Shaping a minibinder against an acyl-CoA dehydrogenase domain

Target sequence: MDFNLTEDQLAFRDAARAFAEKSMAPHAAQWDAEHIFPVEVMKQAGEMGFMGMYTPEALGGMGLSRLDTSVIVEELAMACPSTAAFITIHNMATWMVASFASDDLKQAFVPKLASGEWLASYCLTEPGPAPMPPDCVPARCVTATAT

Starting binder, 70 residues: GDFYTVIVFLDVDGDGIRVVVFRRDGKLVVVVTTPDDKVYVFEYDADDVEDSAEALFRIVLEALDKVLNS

Here is the predicted structure of the unmutated complex.
């Protein structure tokens, strides 16, 4: 497959790159070192549409293809892998609600998730011999606040 | 108790819905905590649920739907 980007994909890449360079890259080392979850950057990502990239437009998402989404995620990951990983997990959880929930649950949840008003995270672990809290539910999601 | 899955839907202040799924005594137990601190407990026969990410997520959505309609 040719890696030439469409005009729309170039626009998504450029928007994601500008966002990542301005809002993520300058802070990524500090977030990692201090274990900070960047709540304000997540709000901004939601405003850009990055919290509902492949969620249907009818439910408040961007309705992007998987390929379009990967163009955005690659730019975000270059700036901050941890933040991009959370955005990916959030998008997958949002899509699963949009795809499998009842109509009432979709309408109650998906618009808030796609906009970034709500943040979703999950960890699905294999059954094991020892209890373990899943690392995919970051305590920092609940402790990060704007000043 | 042990838990297999934690799923959260939280606003930026950390308020929202928390779901914990774990196994106990042959049951799959789903605990939903809502923003008003109400707690809902649902039990499913663990033998009736596939051990897959999709099956577990579908059980969580079923529990959430019951909470929404309560």
């Amino acid at each position: 497959m040719d890696f030439n980007l469409t005009e729309d994909q170039l626009a998504f890449r450029d928007a994601a790159r500008a966002f990542a360079e301005k809002s993520m890259a300058p802070h990524a080392a500090q977030w990692d070192a201090e274990h900070i979850f960047p709540v304000e950057v997540m709000k901004q990502a939601g405003e850009m549409g990055f919290m509902g990239m492949y969620t249907p437009e009818a439910l408040g998402g961007m309705g992007l293809s998987r390929l379009d989404t990967s163009v955005i995620v690659e730019e975000l990951a270059m700036a901050c892998p941890s933040t991009a990983a959370f955005i990916t997990i959030h998008n997958m959880a949002t899509w699963m609600v949009a795809s499998f929930a009842s109509d009432d649950l979709k309408q109650a949840f998906v618009p808030k998730l796609a906009s970034g008003e709500w943040l979703a995270s999950y960890c699905l672990t294999e059954p094991g011999p020892a209890p373990m809290p899943p690392d995919c539910v970051p305590a920092r999601c609940v402790t990060a606040t704007a000043t | 108790g042990d838990f297999y899955t934690v799923i959260v839907f939280l606003d930026v202040d950390g308020d929202g819905i928390r779901v914990v799924v774990f196994r106990r005594d042959g049951k799959l137990v789903v605990v939903v905590t809502t923003p008003d601190d109400k707690v809902y407990v649902f039990e499913y026969d663990a033998d009736d649920v596939e051990d897959s990410a999709e099956a577990l997520f579908r059980i969580v959505l079923e529990a959430l739907d019951k909470v929404l309609n309560s």

The target is an acyl-CoA dehydrogenase/oxidase N-terminal domain-containing protein from Pseudomonadota. The binder's first strand pairs with the target backbone from Leu119 to Thr125, while its helix covers a greasy patch that includes target Met96, Val97, Phe100, Leu105 and Phe109. All structures and binding effects described here come from prediction, and none has been measured. Each mutant is made from the best design so far and compared with it.

What does p.Thr5Ser + p.Leu68Ile do to the starting binder? The pair is predicted to be tolerated, with no real gain, and is not kept. On the first strand, Ser5 rests against target Leu124 as threonine does. On the helix, Ile68 trades leucine's contacts with target Asp104, Leu105 and Ala108 for Phe109, plausibly an even exchange of hydrophobic surface.

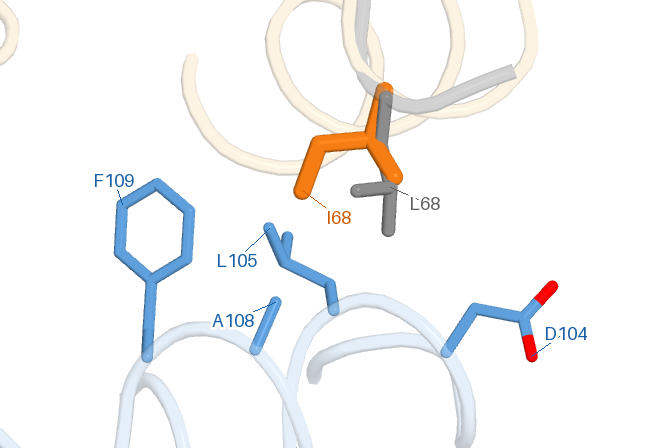
Binder p.Leu68Ile near target Asp104, Leu105, Ala108 and Phe109, with the old side chain gray, the new one orange and target residues blue. Dashes in these pictures mark polar contacts in a single prediction; a bond that most other predictions lack is treated as absent in the text.

How does p.Phe3Leu + p.Arg23Lys fare? It ranks about level and is set aside. In the binder's opening loop, Phe3 only grazes target Thr125, and leucine grazes Thr125 and Pro127. Position 23, on the second strand, stays positive and has no lasting target contact either way. Binder Phe57 picks up target Tyr122, to no evident benefit.

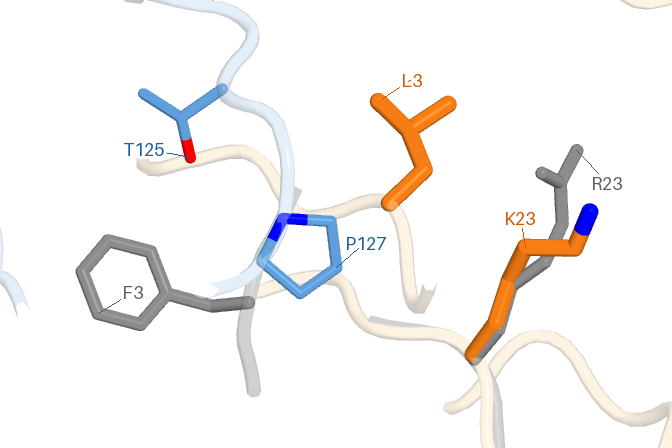
Binder p.Phe3Leu + p.Arg23Lys with target Thr125 and Pro127, the old binder overlaid on the new pose.

And p.Phe3Leu + p.Tyr4Phe? The score cannot separate this mutant from the start, which stays. Leu3 now leans on target Leu124. Phe4 keeps tyrosine's backbone hydrogen bond to target Thr125 and adds packing against Thr125, Glu126 and Pro127. The hydroxyl seems dispensable, as fits a bond made by the main chain.

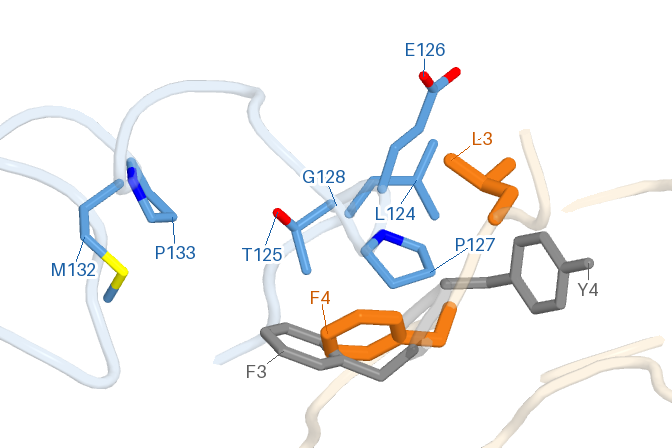
Binder p.Phe3Leu + p.Tyr4Phe beside target Leu124, Thr125, Glu126 and Pro127.

What happens with p.Leu61Gly in the helix? It is predicted to be severely damaging and is dropped. Leu61 nestles among target Val97, Phe100, Ala101 and Leu105, whereas the glycine mutant cannot be placed reliably on the target. Removing the side chain probably empties the middle of this hydrophobic contact, and glycine may also loosen the helix.

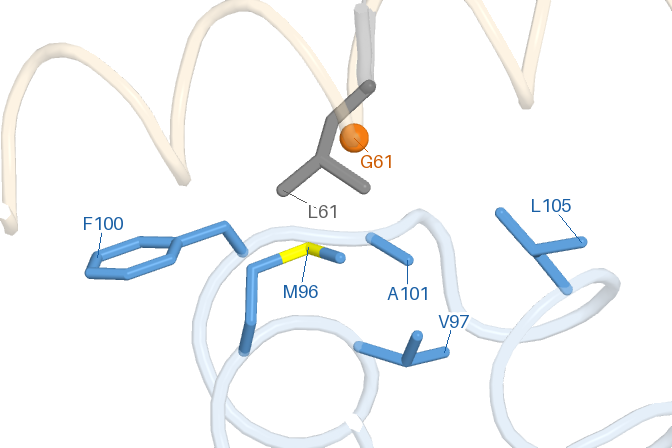
Binder p.Leu61Gly with target Val97, Phe100, Ala101 and Leu105.

What about larger side chains, in p.Leu61Phe + p.Leu64Tyr? This mutant ranks far lower and is discarded. Leu64 normally lies a helical turn beyond Leu61, against target Leu105 and Phe109. With both rings present, no trustworthy binding arrangement emerges. Crowding is a reasonable guess, though neither replacement can be blamed individually.

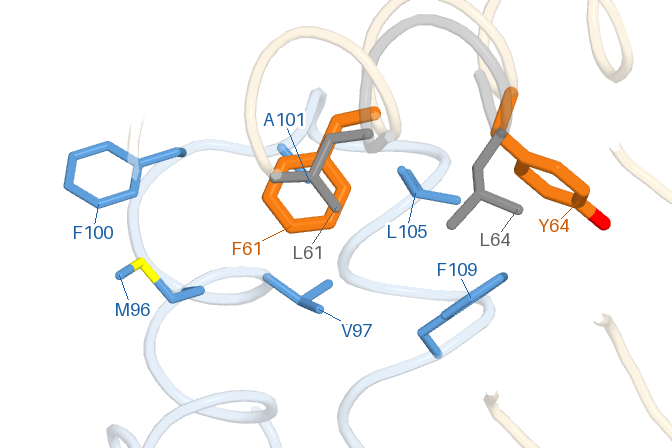
Binder p.Leu61Phe + p.Leu64Tyr near target Val97, Phe100, Leu105 and Phe109.

How does the first strand take p.Phe9Trp? The mutant is inferior by the score, so phenylalanine stays. Phe9 fits among target Val97, Phe109, Leu113, Trp118 and Ala120. Tryptophan keeps these partners except Trp118, which binder Asp11 touches instead, and binder Val8 loses its packing on target Ser121. The larger ring may sit awkwardly in this pocket despite being hydrophobic.

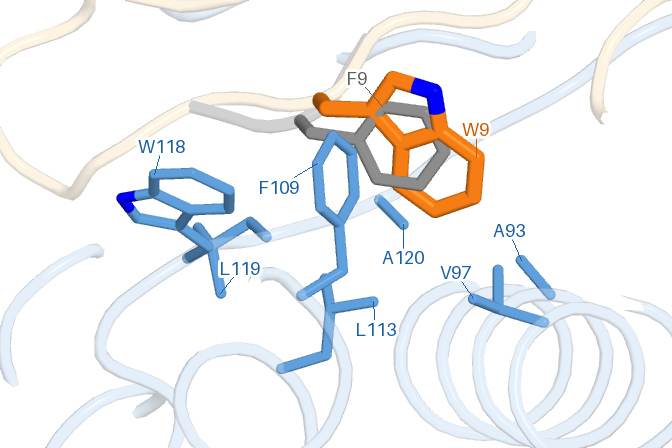
Binder p.Phe9Trp among target Val97, Phe109, Leu113, Trp118 and Ala120.

Next door, what does p.Leu10Pro do? It is predicted to be damaging and is not retained. Like leucine, Pro10 makes a backbone hydrogen bond with target Leu119. Binder Val8 stops packing on target Ser121, while binder Phe3 and Ile17 gain target Pro127 and Trp118, respectively. These shifts do not clearly explain the decline, but proline's constrained backbone and missing amide hydrogen generally suit strands poorly.

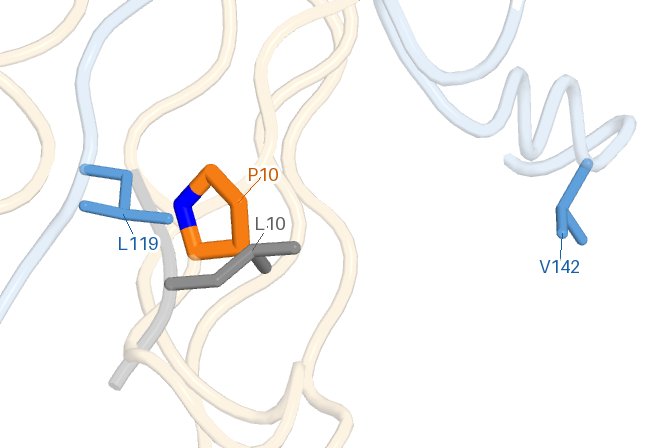
Binder p.Leu10Pro with target Leu119 and Val142.

Does p.Lys27Val, on the third strand, make a difference? It ranks much the same, and the start remains the best design so far. Neither residue touches the target consistently, which probably explains why losing the charge matters so little.

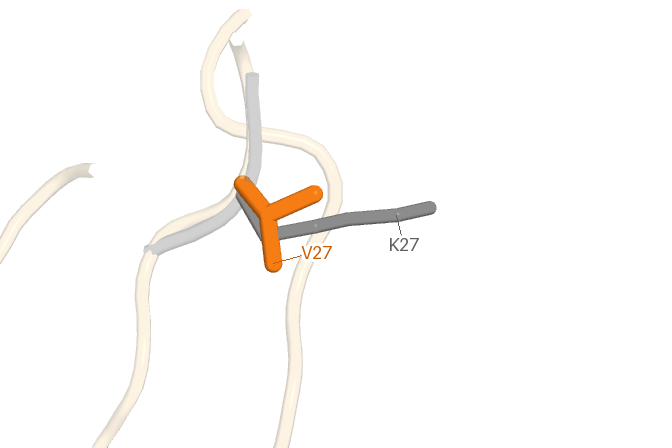
Binder p.Lys27Val, the old binder overlaid on the new pose, with no target residue close enough to draw.

Back on the helix, how does p.Phe57Leu + p.Leu64Ala do? It is far inferior by the score and is rejected. Phe57 ordinarily covers target Ala93, Met96 and Val97, and Leu64 covers Leu105 and Phe109. With both shortened, the prediction finds no dependable fit. Lost hydrophobic bulk is the likely cause, though each replacement's share is unknown.

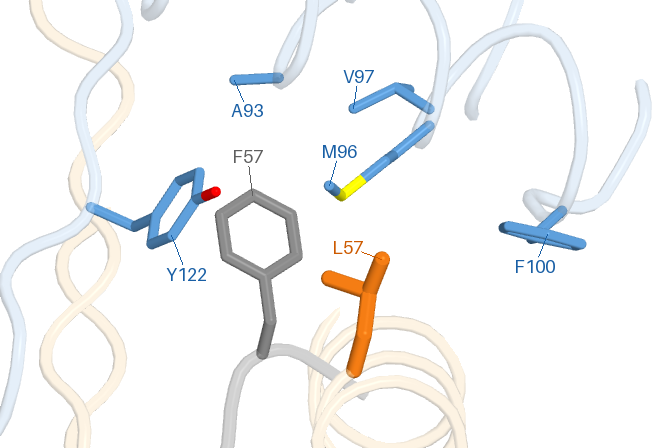
Binder p.Phe57Leu near target Ala93, Met96, Val97 and Phe100.

What comes of p.Val12Tyr, in the loop after the first strand? It is predicted to be advantageous and becomes the best design so far. Valine reaches only target Val39 and Lys43. Tyrosine keeps both, adds Met42, Glu117 and Leu119, and forms a hydrogen bond to the backbone of target Gly116. It appears to suit this spot by offering both a broad ring for packing and a polar tip for an exposed backbone group.

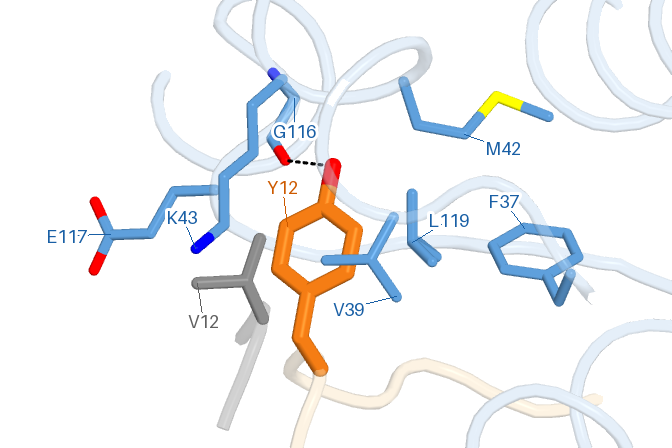
Binder p.Val12Tyr among target Val39, Met42, Lys43, Gly116, Glu117 and Leu119.

With Tyr12 carried forward, what does p.Leu10Glu do? It is predicted to be tolerated but no better, so leucine stays. Glu10 preserves the backbone bond to target Leu119 and adds contact with Ala139. Binder Val8 again loses its packing on target Ser121, so that loss alone is unlikely to explain the proline result. Position 10 seems to care more about backbone geometry than side-chain polarity.

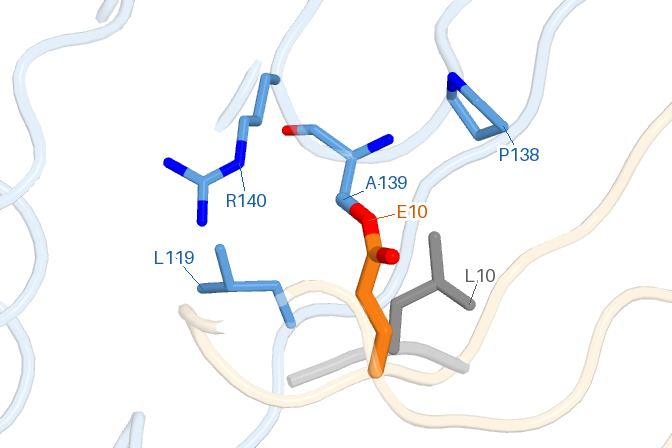
Binder p.Leu10Glu near target Leu119 and Ala139.

And a charge one position earlier, p.Phe9Lys? This ranks far lower and is abandoned. Phenylalanine's packing on target Val97, Phe109, Leu113 and Ala120 gives way to just a backbone bond with Leu119. The binder shifts, its Tyr4 and Val6 lose their backbone bonds to target Thr125 and Cys123, and Tyr4 leaves Pro127. The oily pocket probably cannot accommodate a charge, and without the ring anchoring it, the strand pairing slips.

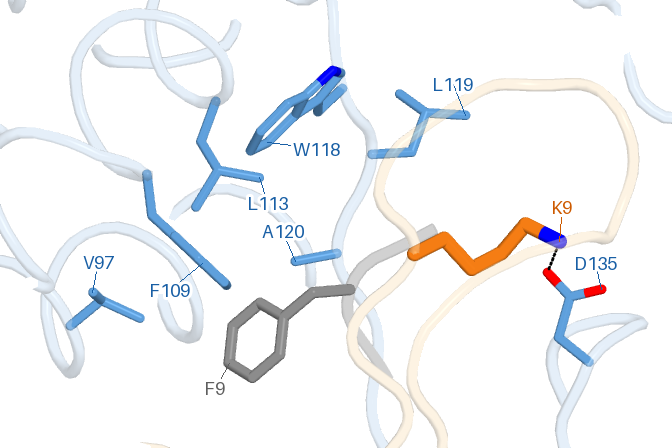
Binder p.Phe9Lys with target Val97, Phe109, Leu113, Leu119 and Ala120.

Does p.Asp13Glu matter? The score hardly moves, and aspartate is retained. Neither acidic side chain at this loop position has a steady partner on the target. Binder Tyr4 loses its contact with target Pro127 at no apparent cost.

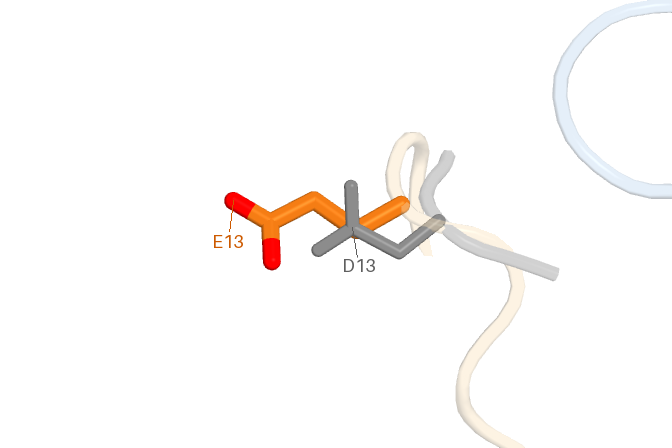
Binder p.Asp13Glu, with no target residue close enough to draw.

How does p.Thr5Met + p.Ala53Leu compare? It is superior by the score, and both replacements join Tyr12 in the best design so far. In the preceding design, Thr5 only brushes target Cys123 and Leu124, and Ala53, on the helix, has no regular contact. Now Met5 packs against target Tyr122 and Leu124, and Leu53 against Met96 and Tyr122. Longer nonpolar side chains thus close in on Tyr122 from strand and helix, apparently outweighing the lost contacts of binder Phe3 with target Glu126 and binder Phe57 with target Val97. Neither replacement is tested alone, so the credit belongs to the pair.

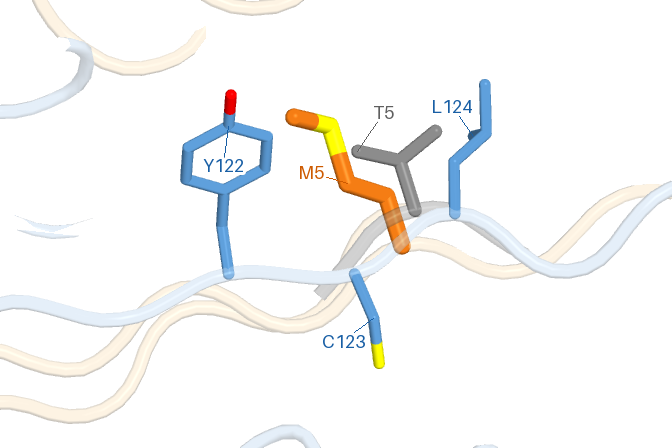
Binder p.Thr5Met beside target Tyr122, Cys123 and Leu124.

What does p.Phe3Tyr do on this background? It ranks about equal and is not adopted. Phe3 here lies on target Leu124, while tyrosine lies on Pro127 instead. Together with the leucine mutants, this suggests a loop position with no strongly preferred partner.

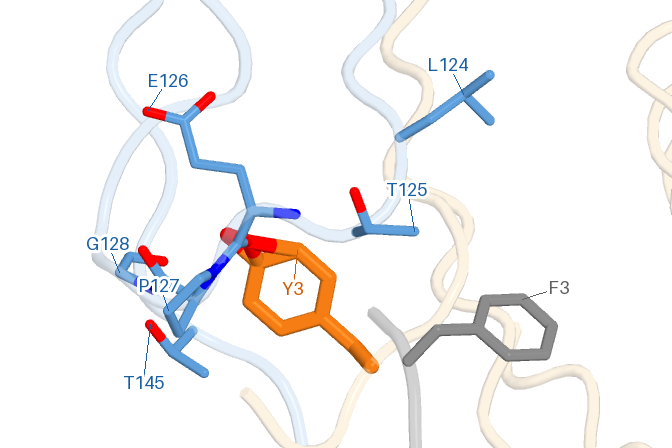
Binder p.Phe3Tyr near target Leu124 and Pro127.

What about p.Val8Ala + p.Arg58Lys? The pair is predicted to be tolerated, without improvement, and is left out. Ala8 keeps the strand's backbone bond to target Ser121 but gives up valine's packing on Ser121 and Val137. On the helix, Lys58 lies against target Phe100 as arginine does, probably through its hydrocarbon stem. Binder Leu68 gains target Phe109, which may offset some lost packing.

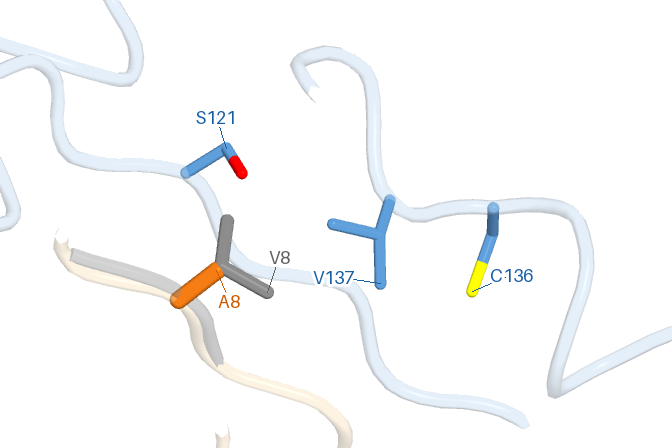
Binder p.Val8Ala with target Ser121, Cys136 and Val137.

The best design overall is therefore p.Thr5Met + p.Val12Tyr + p.Ala53Leu. It ranks far higher than the start, and its interface is predicted with confidence.

Final sequence: GDFYMVIVFLDYDGDGIRVVVFRRDGKLVVVVTTPDDKVYVFEYDADDVEDSLEALFRIVLEALDKVLNS

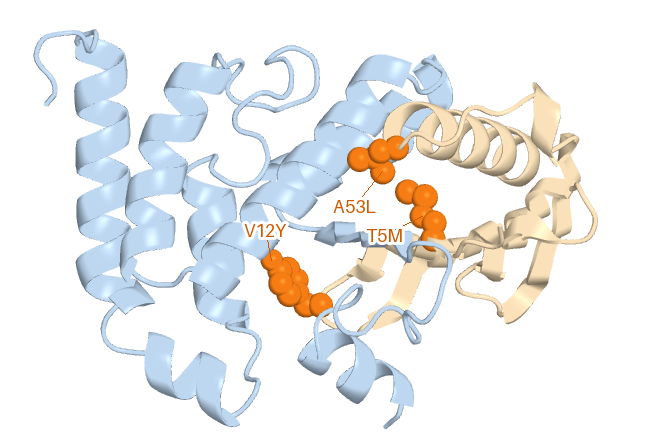
The whole final complex, with the target pale blue, the binder pale orange and side chains that differ from the start as orange spheres.

For this target, the predictions favor a strand whose positions 4, 6, 8 and 10 pair with the backbone of target Thr125, Cys123, Ser121 and Leu119. Side chains at 4, 8 and 10 have some freedom, though proline at 10 is best avoided. Binder position 9 is choosier: phenylalanine suits the pocket of target Val97, Phe109, Leu113 and Ala120 better than bulkier tryptophan and far better than charged lysine.

On the helix, the predictions favor keeping Phe57, Leu61 and Leu64 over the target's hydrophobic patch. Avoid glycine at 61, enlarging 61 and 64 together, or shrinking 57 and 64 together. Binder Asp65 adds a modelled hydrogen bond to target Ser102, though its importance is untested.

The predicted gains come from reaching surface that short side chains leave uncovered: tyrosine at 12, packing near target Met42 and bonding to the Gly116 backbone, and nonpolar Met5 with Leu53 around target Tyr122. The replacements tried at binder positions 3, 13, 23, 27, 58 and 68 offer little either way.